# Reading a nanobody interface, one side chain at a time

The target is a Regulator of ribonuclease activity B domain-containing protein from Paracoccaceae, and the sequence here may be just one domain of it. Its site combines a helical face, neighbouring strands and loops, mixing acidic side chains with hydrophobic ones.

Target sequence: MSHDYNAQRAETFETFETMGKEITLPKRAVVDFQFYPEEIEADWDGLEAALREKGFTTTRYEDEETLDASIGPIEVTPDSIWKWEKLATEVALKFDFNPDGWGMVED

The binder is a nanobody of 117 residues, numbered sequentially rather than by an antibody scheme.

Starting sequence: QWQLVESGGGLVQAGGSLRLSCTASGFIFRRLHMGWYRQTAGNEREWVAFIFTTGSPIYADSVKGRFTISRDNAKNTVYLQMNSLKPEDTAVYYCAALPWGKSELSWGQGTPVTVSS

Predicted starting complex, target first:
Amino acid sequence: MSHDYNAQRAETFETFETMGKEITLPKRAVVDFQFYPEEIEADWDGLEAALREKGFTTTRYEDEETLDASIGPIEVTPDSIWKWEKLATEVALKFDFNPDGWGMVED
Amino acid sequence: QWQLVESGGGLVQAGGSLRLSCTASGFIFRRLHMGWYRQTAGNEREWVAFIFTTGSPIYADSVKGRFTISRDNAKNTVYLQMNSLKPEDTAVYYCAALPWGKSELSWGQGTPVTVSS
């Protein structure tokens, strides 16, 4: 079964468009891409190592069973966010982690 | 059917603090971006603070350093801690929700805040 990257991209672009109308987005930010495991037994250490190899920093939220892959500061544009979101998602899916949205912290 | 219920508004003296709460039901809360807006009579609603699904916050310039937005996914609740309040913070405060991948905000009914000098 393959992941639908086109659908994910469309969600990101629509979310960004809506936020731009409703809030003031920063020009640059550290962007966090969130993932959760498909299975109870998951290789968290392996995923974090693979994400770090691609330039992300990682944070586990064990209470919520999620992992953030963070990159930045980067330009806050839909193309820039999607570029990094897609890269993180490609890595996460190899470890059976699923994408669960993104957020940002103004630098 | 979804619902957003604000609480915690009231009358406070300048320099004081209030904490607003907004409890959401009928949503998958962890997939909501949440925000606070405010409105004075005769004016458009003004964005105050926004918190992403990840828990990362951003703020309007007028409230940076004084207000803190946070979320508790276990309680389906978003908070706005308002410190160092000024009379110009007087407004009706609205909770807003943006579900992931959607194009329209959902709104609460509002909770009035009055800051007296």

Every structure and outcome here comes from computer prediction, not from measurement.

In the starting model, the binder's CDR2 lies against the target's strands and reaches M19 and I23, while CDR3 follows the target helix from E11 to E22. Binder R30 and R31, in CDR1, pair with target D100. Each round makes one replacement in the parent, meaning the best design so far.

## CDR2 and the target's strands

Q: Can you tell me whether T to L at position 54 leaves the nanobody binding better or worse than the parent?

A: Far worse, by prediction. The parent's threonine, in CDR2, rests against target Q34, W102 and G103. With leucine, no reliable pose emerges, so there are no new contacts to compare. The larger side chain may simply lack room.

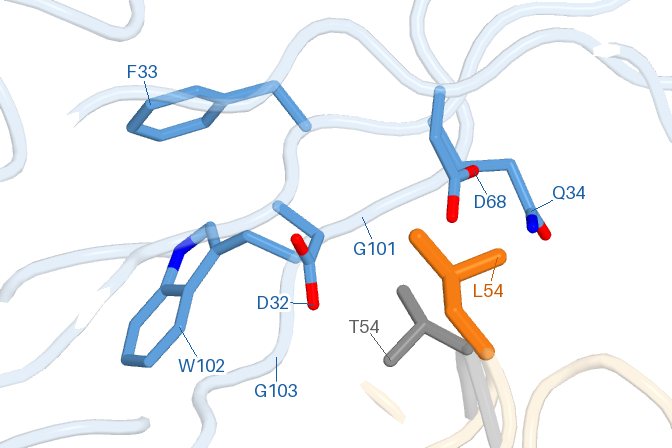
T to L at position 54, laid onto the parent's pose, with the old side chain gray, the new one orange and target residues including Q34, W102 and G103 blue. In every panel, a dashed line is a polar contact in that particular model; a bond that most other predictions lack is treated as absent in the text.

## CDR3 along the helix

Q: What's the likely effect of W to R at position 100?

A: A predicted gain in binding. The tryptophan hydrogen-bonds to target E11 and lies against target T15, G101 and W102. Arginine forms salt bridges with both target E11 and D100, and hydrogen-bonds to the latter's backbone. Binder R31 loses its own bridge to that aspartate, but a positive charge between two acids seems worth the trade. This variant becomes the parent.

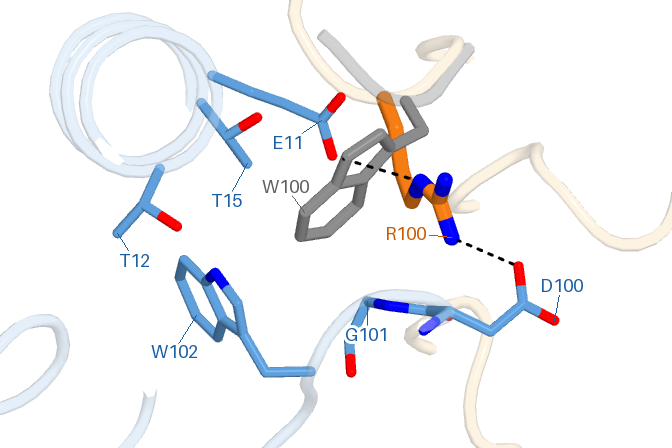
W to R at position 100, with target E11, T15, D100, G101 and W102.

Q: A basic question: what does L to Y at position 98 do to affinity?

A: It sharply reduces predicted affinity. Leucine touches target T18, and tyrosine extends to target M19 and I23 as well. However, binder H33 loses contact with that methionine, and binder Y37 loses its hydrogen bond to the backbone of target E22. The ring may gain its contacts at its neighbours' expense.

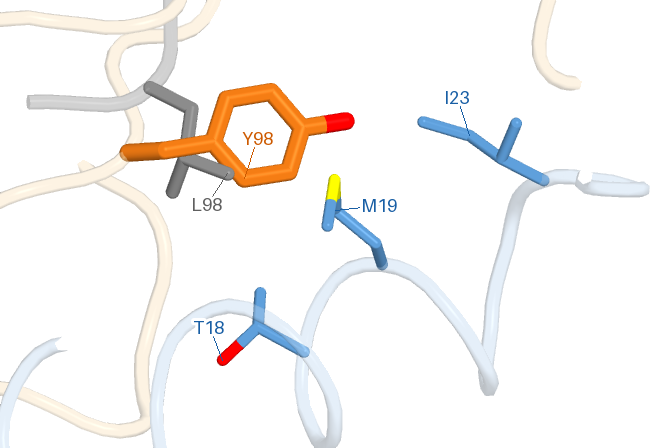
L to Y at position 98, with target T18, M19 and I23.

Q: Would you classify L to H at position 105 as affinity-enhancing, affinity-reducing or neutral?

A: Strongly affinity-reducing, as modelled. Leucine leans on target E22, whereas histidine only grazes target T18 and E22. The binder shifts, the Y37 hydrogen bond goes, and binder F52 parts from target W102. Glutamate has a nonpolar stem beneath its charge, which leucine may cover better.

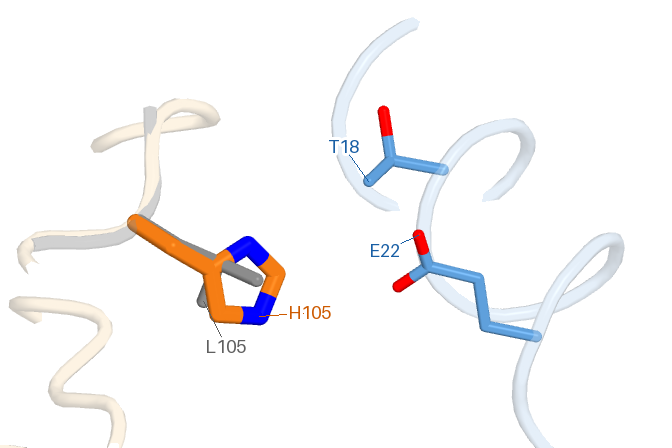
L to H at position 105, with the parent laid onto the new pose beside target T18 and E22.

Q: Would the variant with L to D at position 98 bind better or worse than the parent?

A: It is predicted to bind much worse. Aspartate trades leucine's contact with target T18 for a hydrogen bond to target T15 and contact with target M19, while binder Y37 and T54 lose their hydrogen bonds. A negative charge probably sits poorly on this acidic target. Taken with tyrosine, this suggests a position suited to a medium-sized nonpolar side chain.

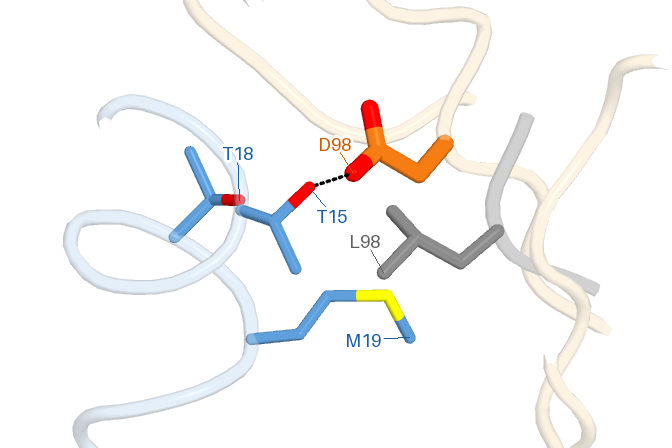
L to D at position 98, with target T15, T18 and M19.

Q: Does L to N at position 105 leave binding better or worse?

A: Worse, in the prediction. Asparagine scarcely reaches target E22, where leucine sits snugly. Binder H33 leaves target M19, and binder Y37 again loses its hydrogen bond. Both polar replacements here loosen the same contact, which points to a need for nonpolar packing.

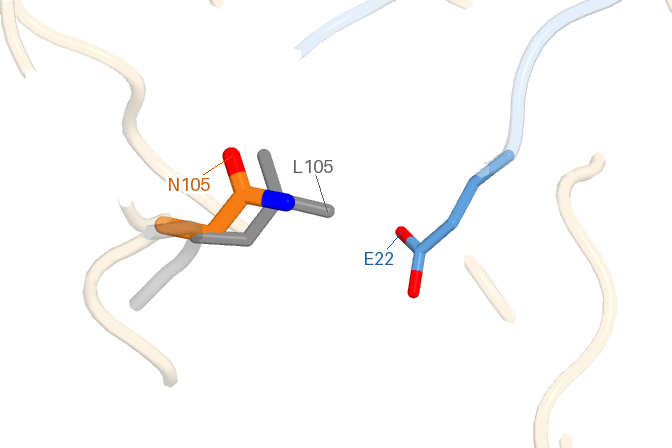
L to N at position 105, with target E22.

## CDR2 across the strands and loops

Q: What should we expect from I to Y at position 58?

A: A large loss in computed binding. Isoleucine contacts target I23. Tyrosine instead hydrogen-bonds to the backbone of target T24 and meets target P26 and E106, while binder Y37 and T54 lose their bonds to target E22 and D32. Accommodating the ring may disturb the wider fit.

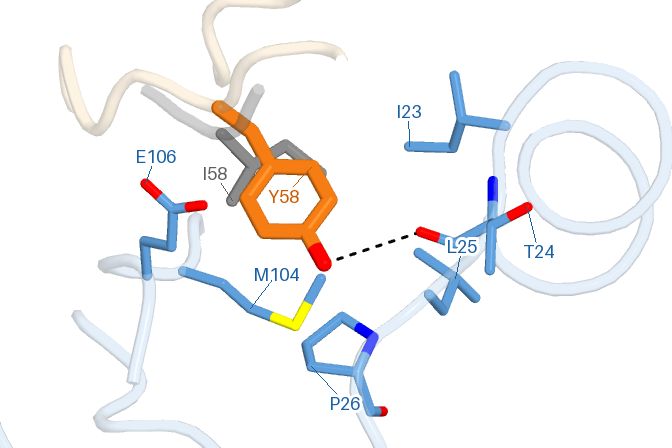
I to Y at position 58, with target I23, T24, P26 and E106.

Q: What does T to G at position 54 do to affinity?

A: It greatly lowers the expected affinity. In this parent, threonine hydrogen-bonds to target D32 and nestles against target Q34 and W102. Glycine keeps no lasting contact. Removing the side chain probably leaves a gap and may make the loop more flexible.

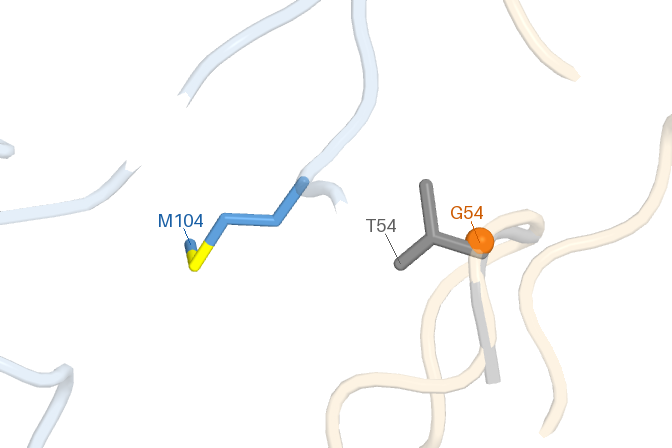
T to G at position 54, with the parent laid onto the new pose near target M104.

Q: Is S to T at position 56 affinity-enhancing, affinity-reducing or neutral?

A: It is predicted to be strongly affinity-reducing. Serine hydrogen-bonds to target D32 and touches target M104. Threonine bonds instead to the backbone of target M104 and E106, in a shifted pose where binder T54 also loses its bond to target D32. One extra methyl group is apparently enough to reseat the loop.

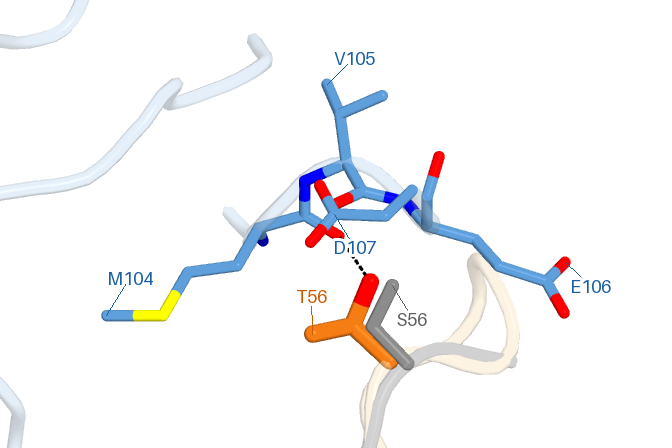
S to T at position 56, with the parent laid onto the new pose beside target M104, V105 and E106.

Q: Would I to L at position 58 give better or worse binding than the parent's?

A: Better, as computed. Leucine exchanges the contact with target I23 for target P26 and M104. The two side chains are equal in size and differ in branching, so shape is the likely explanation: leucine reaches the proline without tyrosine's bulk. The replacement joins R100 in the parent.

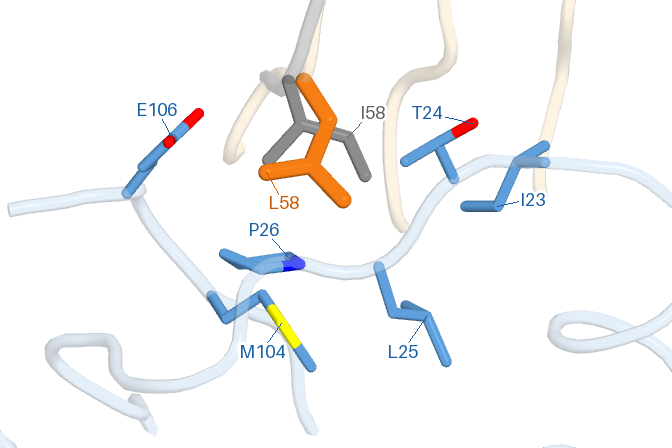
I to L at position 58, with target I23, P26 and M104.

Q: Can you tell me whether F to I at position 52 improves or worsens binding?

A: It makes predicted binding far worse. Phenylalanine spans target M19, W102, G103 and M104, linking helix to strand. The isoleucine variant has no trustworthy pose, plausibly because a smaller, branched side chain cannot cover the same surface as a flat ring.

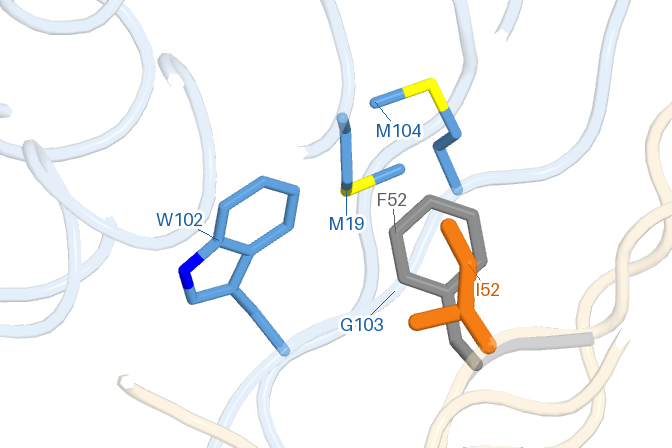
F to I at position 52, with target M19, W102, G103 and M104.

Q: What's the likely effect of S to T at position 56, now that the parent carries L58?

A: Again a large predicted loss. Serine's bond to target D32 gives way to bonds with the backbone of target M104 and E106, and the pose moves. Binder R30 loses target D100, and binder F52 loses target W102. The repeat suggests that the difficulty lies with threonine itself.

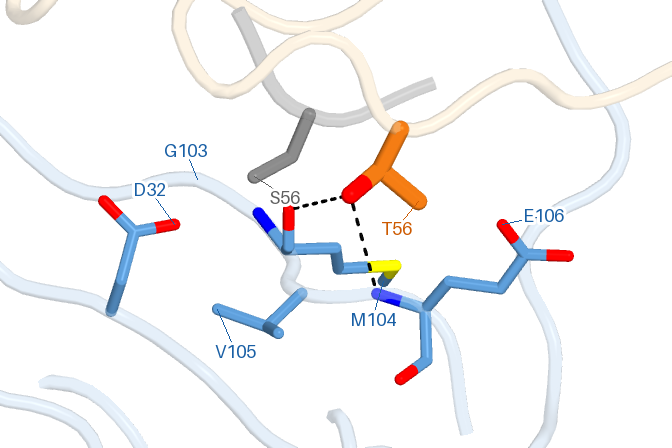
S to T at position 56, with target D32, M104, V105 and E106.

## Around the CDR3 and CDR2 loops

Q: Put simply, what does S to T at position 103 do to affinity?

A: It leaves predicted affinity about the same. This CDR3 serine only brushes target E14 and T18. Threonine settles against the glutamate, but the backbone of binder G101 loses a hydrogen bond to target T15. The changes may cancel, and the parent keeps serine.

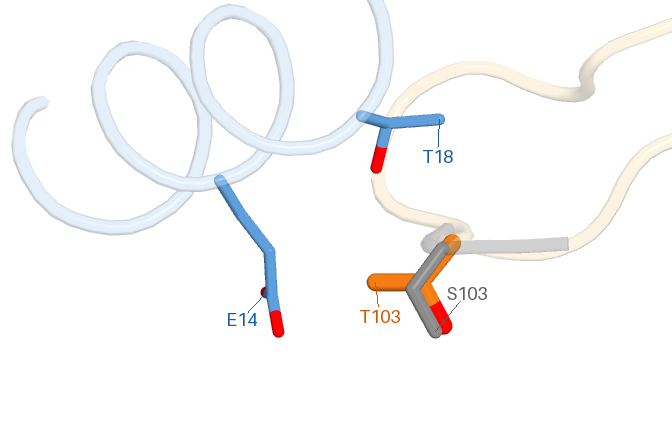
S to T at position 103, with target E14 and T18.

Q: How would you classify T to Y at position 54: enhancing, reducing or neutral?

A: Strongly affinity-reducing in the model. Tyrosine keeps contact with target Q34 and reaches target T66, but gives up threonine's bond to target D32 and its contact with target W102. Like leucine, it seems too large for this spot.

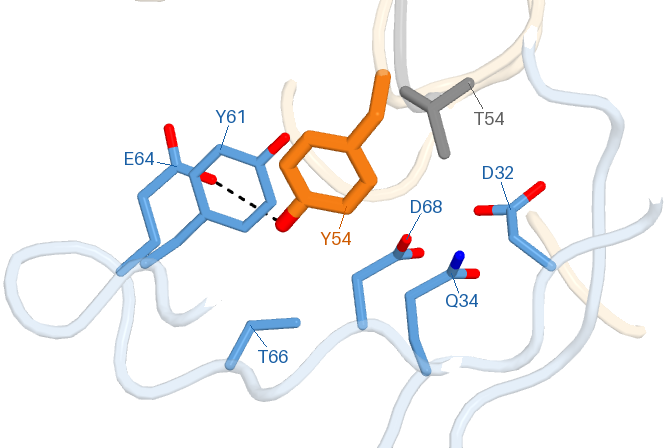
T to Y at position 54, with target D32, Q34 and T66.

Q: Would the variant with P to E at position 99 bind better or worse than the parent?

A: Better, by prediction. Neither residue holds a steady contact with the target. Elsewhere, binder R31 regains target D100 and binder L98 gains target M19, while binder S56 and L58 let go of target M104. Removing proline may let CDR3 settle differently, but the contacts do not clearly explain the gain. E99 is carried forward.

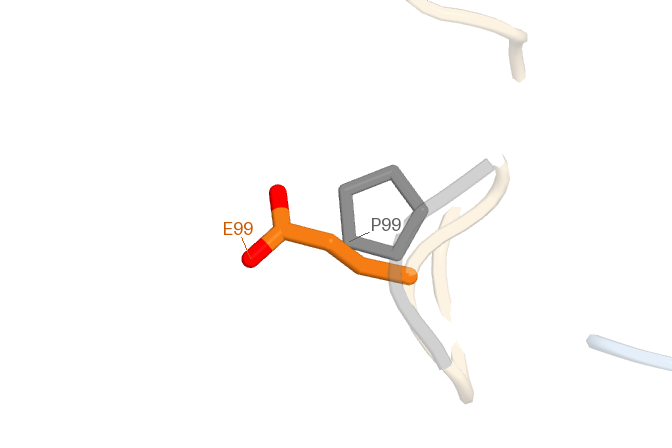
P to E at position 99, with no target residue close enough to draw.

Q: Does K to Q at position 102 leave binding better or worse?

A: Neither; modelled binding looks about equal. Both residues hydrogen-bond to target T18 through their own backbone, which probably explains why the side chain matters little. The parent keeps lysine.

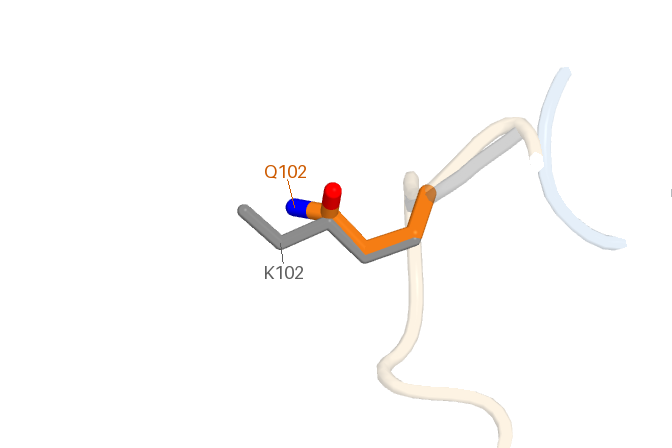
K to Q at position 102, with no target residue close enough to draw.

Q: What's the likely effect of T to S at position 54?

A: A loss in predicted binding, though milder than with the other replacements here. In this parent, threonine contacts target Q34, W102 and G103. Serine hydrogen-bonds to target D32 and, through its backbone, to target Q34, but loses the other two contacts. Threonine's methyl packing appears to be worth more than those bonds, and the parent stays.

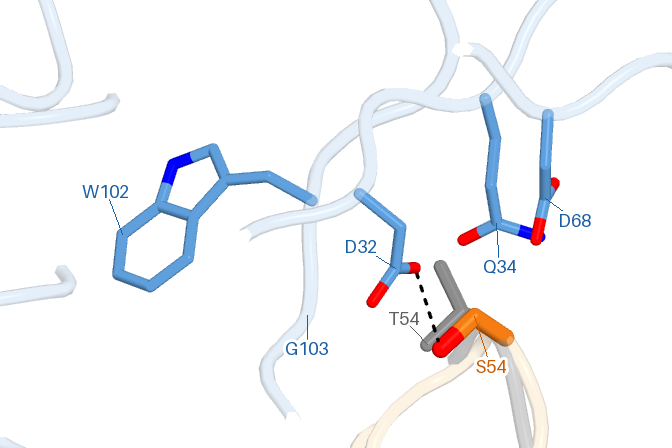
T to S at position 54, with target D32, Q34, W102 and G103.

## The whole interface

The best design combines W to R at position 100, I to L at position 58 and P to E at position 99. It is predicted to bind far better than the start, with a confidently modelled interface.

Final sequence: QWQLVESGGGLVQAGGSLRLSCTASGFIFRRLHMGWYRQTAGNEREWVAFIFTTGSPLYADSVKGRFTISRDNAKNTVYLQMNSLKPEDTAVYYCAALERGKSELSWGQGTPVTVSS

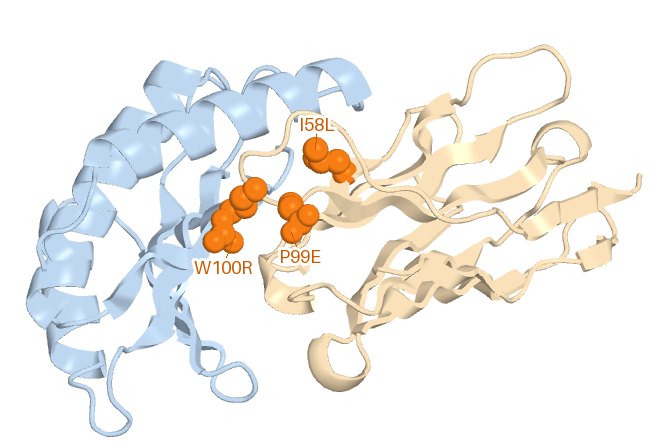
The final complex, with the target pale blue, the binder pale orange and side chains that differ from the start as orange spheres.

What does this target want from a binder? The predictions favor positive charge facing its acids: binder R100 between target E11 and D100, supported by binder R30 and R31 at the same aspartate and binder K64 at target E106. They also favor well-fitted nonpolar side chains, with the ring of binder F52 over target M19 and M104, and leucines at 58, 98 and 105 against target P26, T18 and E22 respectively. Binder H33, Y37, W47 and F50 add contacts, though no round tests them. Glutamate is preferred to proline at binder position 99, probably for an indirect reason, while positions 102 and 103 tolerate the modest replacements tried.

In CDR2 the predictions favor an exact fit: threonine at 54, and serine over threonine at 56, even though that serine has no steady contact in the final model. They argue against bulkier or smaller residues at 54, losing the ring at 52, tyrosine at 58 or 98, aspartate at 98 and polar side chains at 105. A replacement that adds contacts of its own can still fare poorly, so watch what it costs its neighbours.